The target was a HicB-like antitoxin of toxin-antitoxin system domain-containing protein.

Target sequence: MVVTYPAIFYKDKDSERFVVVFPDLDNGATQGDNETDAYSMAQDFIGTWLYEYYIDKKEFPKSSNIKDLKIEEDEYSDIKSSFKSLVGIDIDDYVKKMDKSIVKKTLTIPSYLNEMGLKTGLNFSKILQDGLKRELNID

Starting nanobody (VHH), numbered sequentially rather than by an antibody scheme: EVQLVESGGGLVQAGGSLRLFCAASGFTVSDYIMAWLRQAPGKRREWVALIISTGRTFYADSVKDRFTISRDNAKNTVSLQMNSLKPEDTAIYFCARYVRGRGFLWGQGTQVTVSS

Predicted starting complex, target first:
């Protein structure tokens, strides 16, 4: 399933970098070292933002009409080189790629943490993965 | 080893201010998109503010003009100045680093409670 969100690509005045802003994703932002990298980072941002919606079978955030987005002036951006674009990913393919290298681990935790985690709806696998990546300094 | 340690949380009256601190180790904060996230009871974790490698900042609509994210590259720290606090700002606040393919990876968090 292909999903699209309109984004604003702000060109940095003093470099090839772009900042990408998604109004429909709570004005979330990402960046890339150049135009191509910024598009790739924008696709990644959509995928990581929608991952939990996808897994939980929740309705995705609404996608605005690109015509309604406004490029705003600021002191950092070369507005003449900045632009609006639709950014799209195949969310099924994105999730499959994220899941392909998953292994099962049998672990023990204190029962009070298990009970509290279940009661609040925590995703134990995501918490473990985030902790491991942080400890391993993996990008 | 990569670590993010949040501090500065506490109990504050509505209309008050707090400043949160995040000490980072194992990486250079100016090389990454750094953010503050928050999670209120019974709600999804949401982003609050972020700062990119150039120092440019972005804010969620709910905190715009009240919160200020800043970075001290010499100390390798990120801060969140929170002004005009409301009871709806009550949450656990997390310092986070954005990682391609993973999204935001966060620390243990610090509790902020805003009483009316």
């Amino acid at each position: 399933m292909v999903v699209t969100y309109p984004a604003i690509f702000y060109k940095d005045k003093d470099s090839e970098r772009f900042v990408v802003v998604f109004p429909d994703l709570d004005n979330g932002a990402t960046q890339g070292d150049n135009e191509t990298d910024a598009y790739s980072m924008a696709q990644d941002f959509i995928g990581t933002w929608l991952y939990e919606y996808y897994i939980d079978k929740k309705e995705f955030p609404k996608s605005s009409n690109i015509k309604d987005l406004k490029i705003e002036e600021d002191e950092y951006s070369d507005i003449k080189s900045s632009f609006k674009s639709l950014v799209g990913i195949d969310i099924d393919d994105y999730v499959k790629k994220m899941d392909k290298s998953i292994v099962k681990k049998t672990l023990t935790i204190p029962s009070y943490l298990n009970e509290m985690g279940l009661k609040t709806g925590l995703n134990f696998s995501k918490i473990l993965q985030d902790g491991l990546k942080r400890e391993l300094n993996i990008d | 080893e990569v670590q993010l340690v949040e501090s500065g949380g506490g109990l504050v009256q509505a209309g008050g201010s707090l400043r949160l601190f995040c000490a980072a180790s194992g990486f250079t904060v100016s090389d990454y998109i750094m953010a503050w996230l928050r999670q209120a009871p019974g709600k999804r974790r949401e982003w609050v503010a972020l700062i990119i490698s150039t120092g440019r900042t972005f804010y969620a609509d709910s905190v715009k003009d009240r919160f200020t994210i800043s970075r001290d590259n010499a100390k390798n720290t990120v801060s969140l100045q929170m002004n005009s606090l409301k009871p709806e700002d009550t949450a656990i606040y997390f310092c986070a680093r954005y990682v391609r393919g993973r999204g935001f990876l966060w620390g243990q968090g610090t509790q902020v409670t805003v009483s009316s």

All structures and binding outcomes described here came from computation, not experiment.

## Step 1: G26F

G26F, in the binder's CDR1, left predicted binding about the same, so the starting design remained the reference, the best so far. Neither glycine nor phenylalanine made a lasting contact with the target, which suggested that the added ring had nothing to rest against.

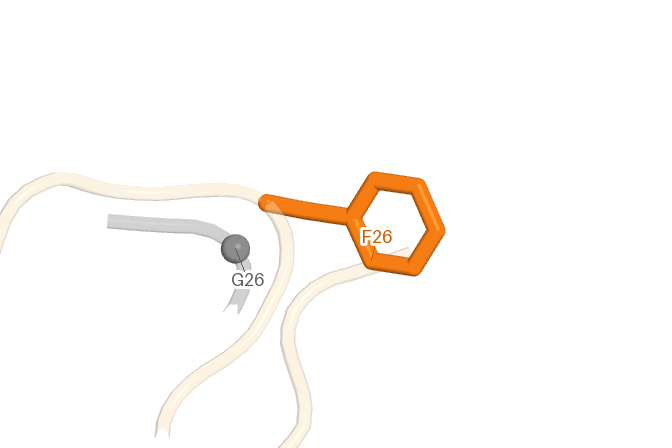
G26F, with the old residue in gray and the new in orange; target residues, blue in close-ups, are too distant to appear here. Here and below, any dashes link polar atoms that lie close in one sampled model; a bond that most other predictions lack is treated as absent in the text.

## Step 2: G103N

The CDR3 change G103N was computed to be neutral and was not kept. Gly103 had only grazed target Thr48, and asparagine found no consistent partner. The binder shifted, bringing its Arg102 against Thr48 while its Tyr98 lost a hydrogen bond to that residue, a trade that may have evened out.

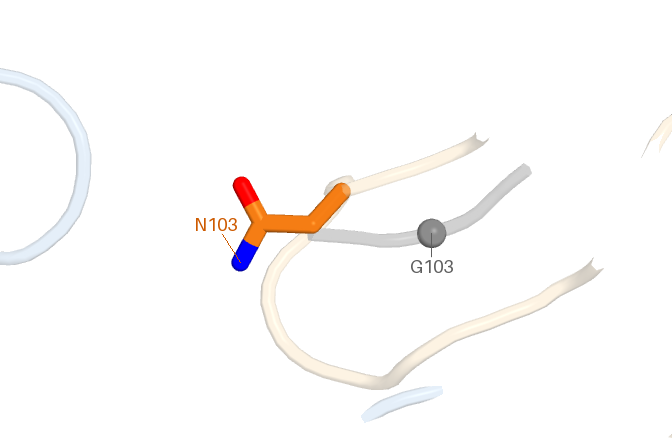
G103N, with the old binder laid onto the new pose and no target residue near enough to draw.

## Step 3: I33S

I33S, in CDR1, was predicted to destabilize the complex severely and was discarded. Ile33 had rested against target Thr30 and Gln31, whereas the serine variant could not be placed reliably on the target. A small polar side chain probably could not replace the packing surface of isoleucine.

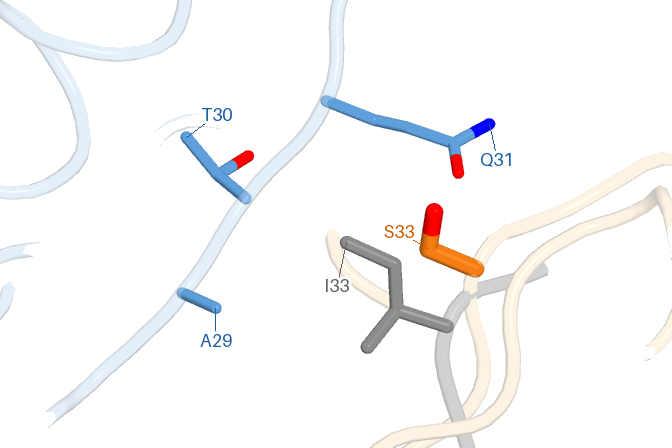
I33S beside target Ala29, Thr30 and Gln31.

## Step 4: I52V and R100Y

With I52V in CDR2 and R100Y in CDR3, the nanobody was predicted to bind more tightly, and it became the reference. Ile52 had packed against target Gln31, while the shorter valine only brushed Gln31 and Val19. Tyr100 gave up arginine's salt bridge to target Asp37 but kept the hydrogen bond to Ser40 and the packing against Met41 and Asp44. Binder Ser53 also gained a backbone hydrogen bond to Gln31.

A ring tipped with a hydroxyl may have suited this partly greasy, partly polar helix, but neither change could be credited alone.

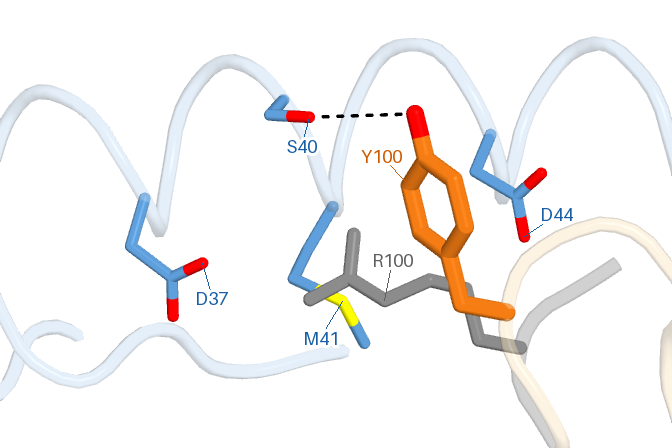
R100Y with target Asp37, Ser40, Met41 and Asp44.

## Step 5: R56S and Y100L

Pairing R56S in CDR2 with Y100L in CDR3 was computed to be highly unfavorable, and the reference stood. Arg56 had formed a salt bridge with target Asp74, lain against Tyr76 and hydrogen-bonded to Ser77. Serine lacked its charge and reach, and leucine had no hydroxyl to reproduce the bond from Tyr100 to target Ser40. No dependable binding mode emerged, and either change could have been responsible.

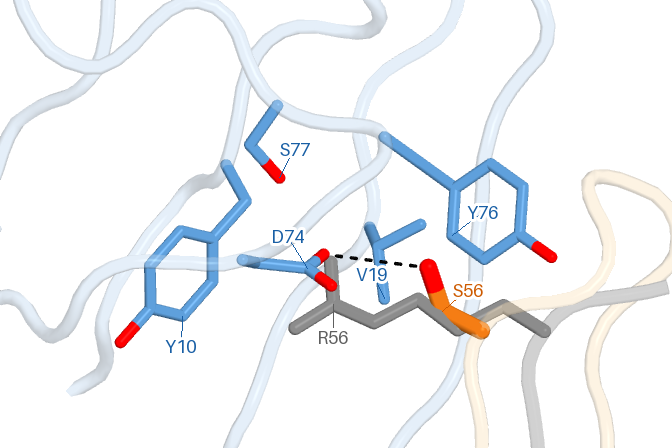
R56S among target Tyr10, Val19, Asp74, Tyr76 and Ser77.

## Step 6: G101N

The CDR3 variant G101N was predicted to bind more weakly and was dropped. Both residues made the same backbone hydrogen bond to target Asp44, so the contacts did not explain the loss. The loop may have needed glycine's conformational freedom.

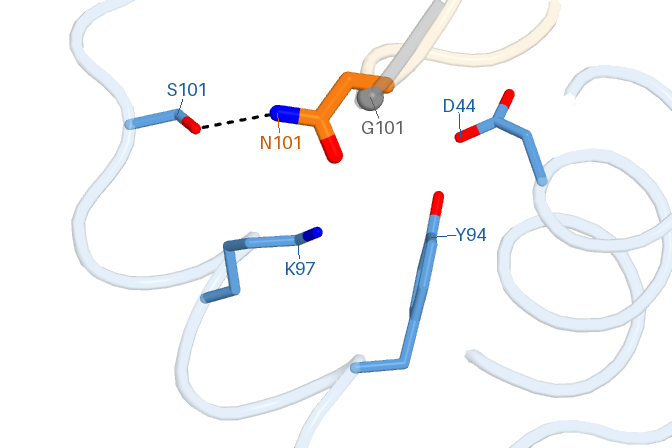
G101N near target Asp44, Tyr94, Lys97 and Ser101.

## Step 7: G103D

G103D, in CDR3, was predicted to destabilize the complex greatly and was rejected. Gly103 had lightly touched target Thr48 and Met98; with aspartate, the binder's position became uncertain. Because the similarly sized asparagine had been tolerated on the starting design, the negative charge was the likelier problem, perhaps because this target helix also carried Asp44.

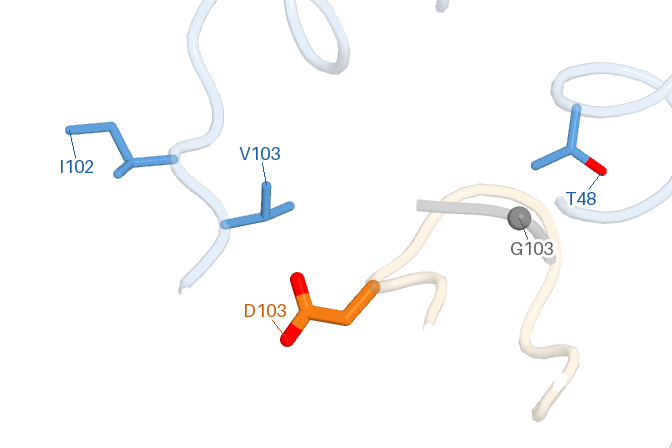
G103D laid onto the earlier design's pose, with target Thr48, Ile102 and Val103.

## Step 8: Y98H and Y100S

Two CDR3 changes, Y98H and Y100S, gave a design predicted to bind far more weakly, and neither was kept. Tyr98 had packed against target Met41, Phe45 and Thr48, with hydrogen bonds to Asp44, Thr48 and the backbone of Asp44 and Phe45. Tyr100 had held the same helix around Ser40 and Met41. The variant had no convincing bound arrangement. Smaller side chains probably could not cover this surface, although their separate effects were unknown.

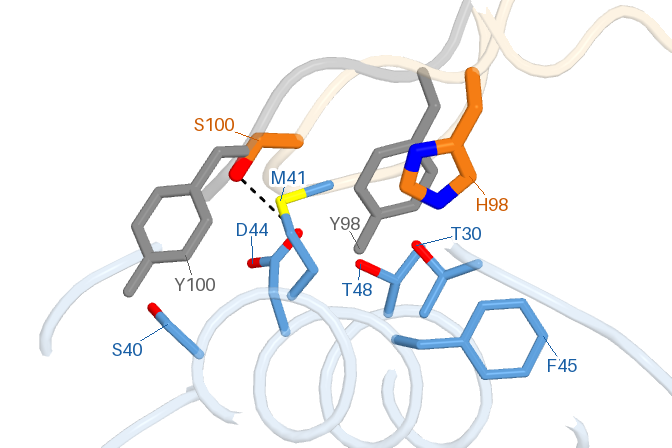
Y98H and Y100S with target Thr30, Ser40, Met41, Asp44, Phe45 and Thr48.

## Step 9: S53L and G103Y

Together, S53L in CDR2 and G103Y in CDR3 were computed to be unfavorable, leaving the reference unchanged. Leu53 exchanged serine's hydrogen bonds to target Gln31 for packing against Arg17, Val19 and Gln31. Tyr103 lay against target Thr48 and Ile138, where glycine had made only glancing contacts.

The binder also moved: its Asp31 gained a salt bridge to target Arg17, while its Ile33 left target Gln31 and its Trp47 left target Asn27 and Gly28. The new contacts apparently did not repay those lost.

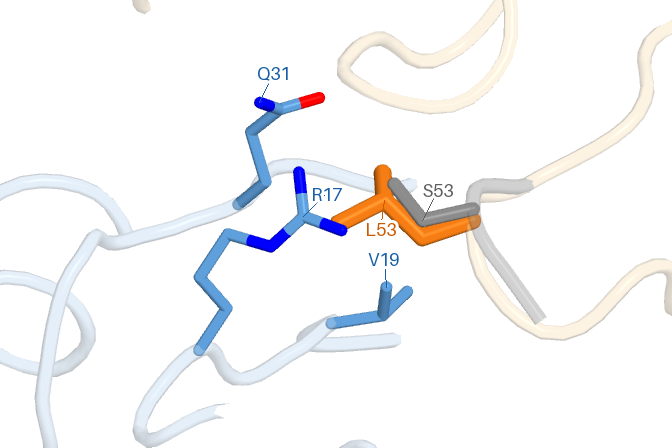
S53L with target Arg17, Val19 and Gln31, the old binder laid onto the new pose.

## Step 10: V52L

V52L, in CDR2, made little difference to predicted stability, so valine stayed. Leucine packed against target Val19 and Gln31, which valine had hardly reached. However, binder Arg56 lost its hydrogen bond to target Ser77, and binder Phe58 lost touch with target Val21, possibly cancelling the gain.

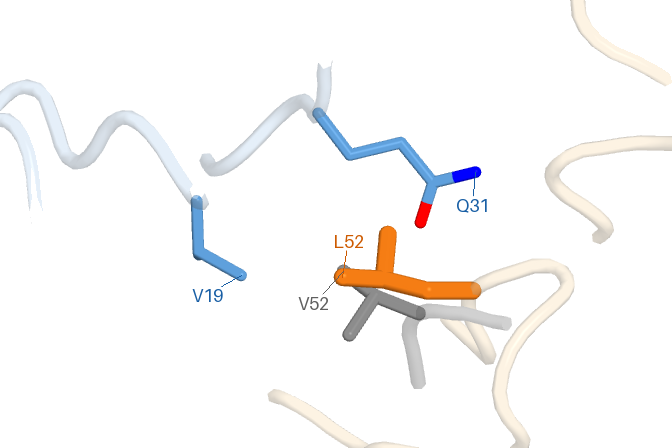
V52L next to target Val19 and Gln31.

## Step 11: F58V

Weaker binding was predicted for F58V, in CDR2, and phenylalanine was retained. Its ring had spanned Val19, Val21 and Ala29 on the target's strands. Valine reached Asn27 and Ala29 but neither target valine, so it probably covered this hydrophobic patch less well, even though binder Arg56 picked up contact with Val19.

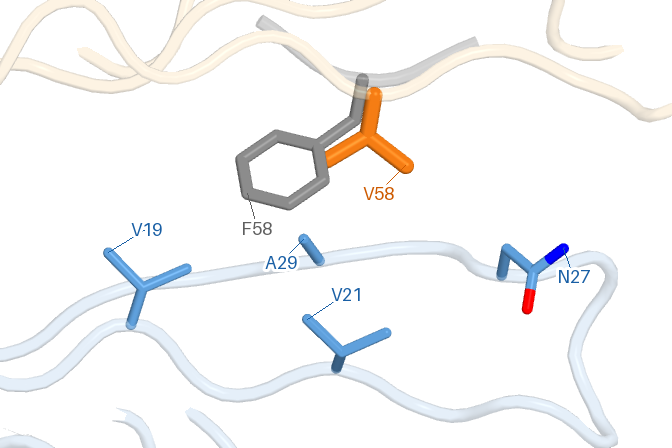
F58V with target Val19, Val21, Asn27 and Ala29.

## Step 12: R56H

The CDR2 change R56H was computed to be neither favorable nor unfavorable and was not adopted. Histidine still lay against target Tyr76 but lost arginine's salt bridge to Asp74 and hydrogen bond to Ser77. This suggested that packing on the tyrosine mattered more than those polar bonds, which at a protein surface must compete with water.

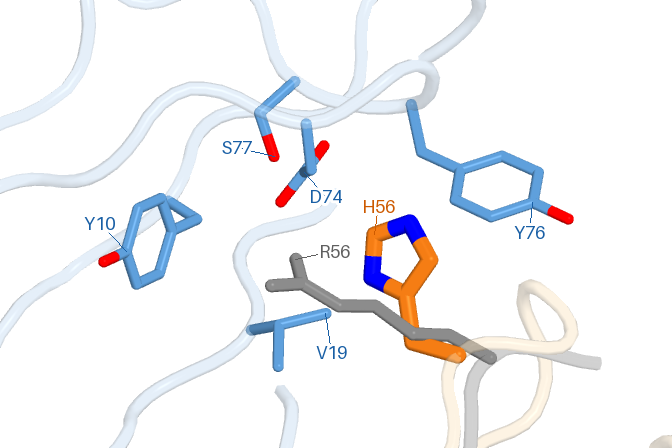
R56H alongside target Tyr10, Val19, Asp74, Tyr76 and Ser77.

## Step 13: L50F and Y100R

L50F in CDR2, combined with the reversion Y100R in CDR3, was predicted to destabilize the complex, and both were set aside. Leu50 had touched only target Ala29, and phenylalanine added Gly28 and Phe45. Arg100 regained the salt bridge to target Asp37 but did not pack against Asp44. Binder Trp47 lost contact with Gly28, and binder Tyr98 lost its bond to the Asp44 backbone. Crowding by the new ring, removal of the tyrosine, or both may have been the cause.

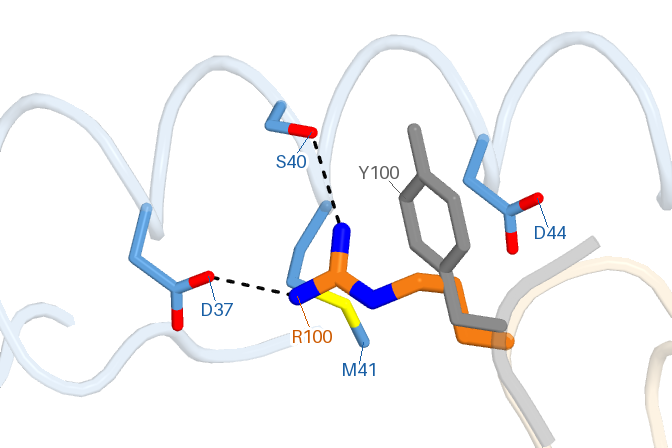
Y100R beside target Asp37, Ser40, Met41 and Asp44.

## Step 14: R102E

Reversing a CDR3 charge with R102E was computed to be unfavorable, so arginine stayed. Arg102 had rested on target Val103, whereas glutamate only skimmed Met98. Binder Tyr98 also lost hydrogen bonds to target Thr48 and the Asp44 backbone. As with G103D, an acidic residue may have unsettled the loop beside an acidic helix.

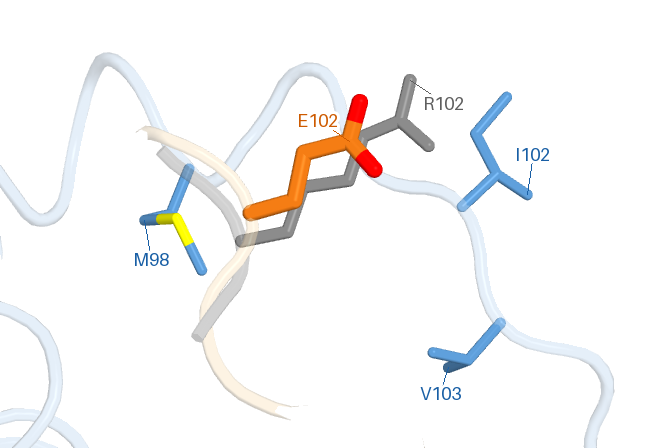
R102E near target Met98, Ile102 and Val103.

## Step 15: Y100A

With Y100A alone in CDR3, the nanobody was predicted to bind much more weakly, and the change was discarded. Alanine still touched target Met41 but lost the hydrogen bond to Ser40 and the packing against Asp44. Binder Tyr98 again lost bonds to target Thr48 and the Asp44 backbone, and binder Arg44 lost a salt bridge to target Glu52. A large residue at position 100 thus seemed both to grip the helix and to support other contacts.

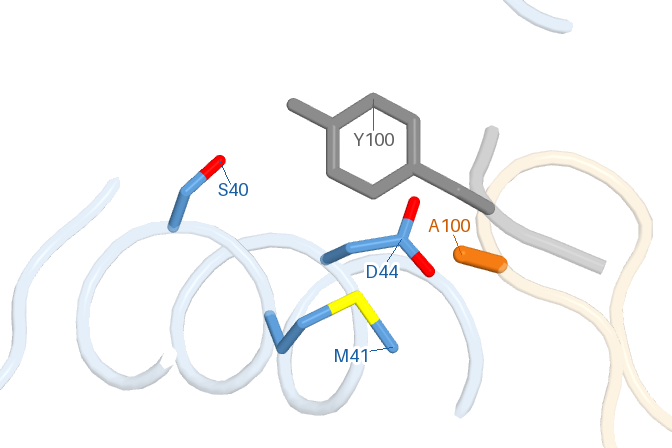
Y100A with target Ser40, Met41 and Asp44.

## Step 16: T54V

T54V, in CDR2, was predicted to stabilize the complex and entered the reference. Threonine had leaned on target Arg17, while valine packed against Asp12 and Tyr76. Elsewhere, binder Arg44 gained a salt bridge to target Asp56. Since the change replaced a hydroxyl with a methyl at nearly constant size, the site appeared to prefer a nonpolar side chain.

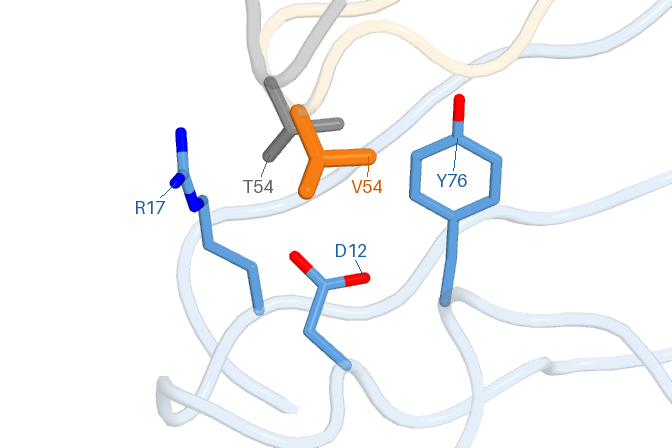
T54V among target Asp12, Arg17 and Tyr76.

## Step 17: V54F

At the same CDR2 position, V54F was computed to be favorable and was carried forward. Phenylalanine traded valine's contacts with target Asp12 and Tyr76 for packing across Arg17, Val19 and Gln31, and binder Val52 settled against Gln31. The broad ring probably suited Val19 and the carbon portions of the two polar side chains, enough to outweigh losses that included the contacts of binder Trp47 with target Asp26.

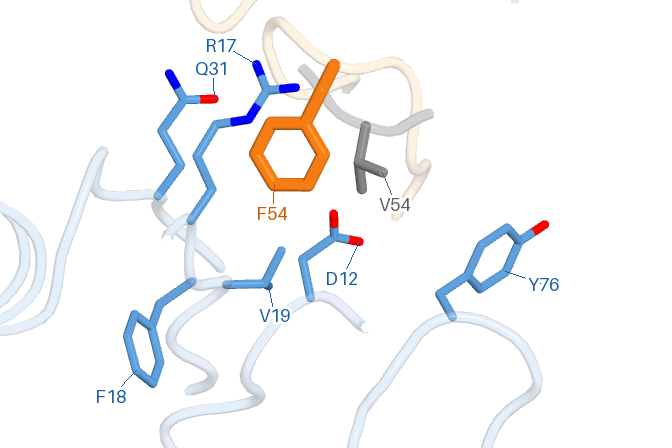
V54F with target Asp12, Arg17, Phe18, Val19, Gln31 and Tyr76.

## The resulting design

The best design carried I52V, T54F and R100Y and was predicted to bind far more tightly than the starting nanobody, with a confidently modelled interface.

Final sequence: EVQLVESGGGLVQAGGSLRLFCAASGFTVSDYIMAWLRQAPGKRREWVALIVSFGRTFYADSVKDRFTISRDNAKNTVSLQMNSLKPEDTAIYFCARYVYGRGFLWGQGTQVTVSS

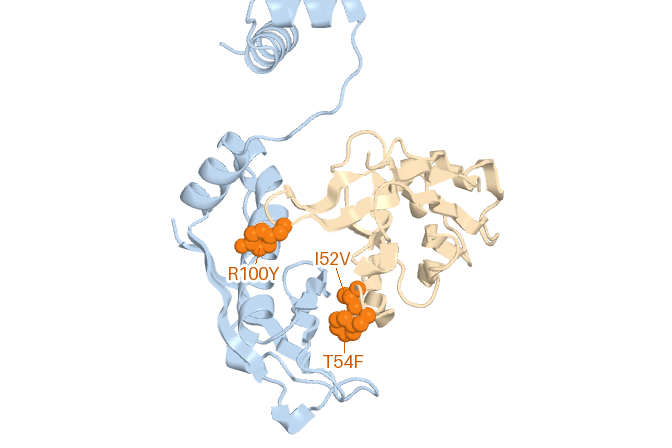
The whole final complex, with the target in pale blue, the binder in pale orange and the side chains from I52V, T54F and R100Y as orange spheres.

## What the predictions favored

Against the target helix from Ser40 to Thr48, the predictions favored large CDR3 side chains able both to pack and to hydrogen-bond, as binder Tyr98 and Tyr100 did, with glycine at 101. The evidence was firmer for Tyr100, since Tyr98 was never changed alone.

Against the target strands bearing Val19, Ala29 and Gln31, they favored hydrophobic bulk: isoleucine at binder position 33 and phenylalanine at 54 and 58. Binder Ser53 supplied hydrogen bonds and Trp47 and Leu50 added packing, though none was tested separately. Position 52 accepted valine or leucine, and 56 accepted arginine or histidine, both of which reached target Tyr76.

The predictions argued against small residues at binder positions 33, 58 and 100, asparagine at 101, and acidic residues at 102 or 103. Extra packing or a new salt bridge did not guarantee tighter predicted binding, particularly when existing contacts were displaced.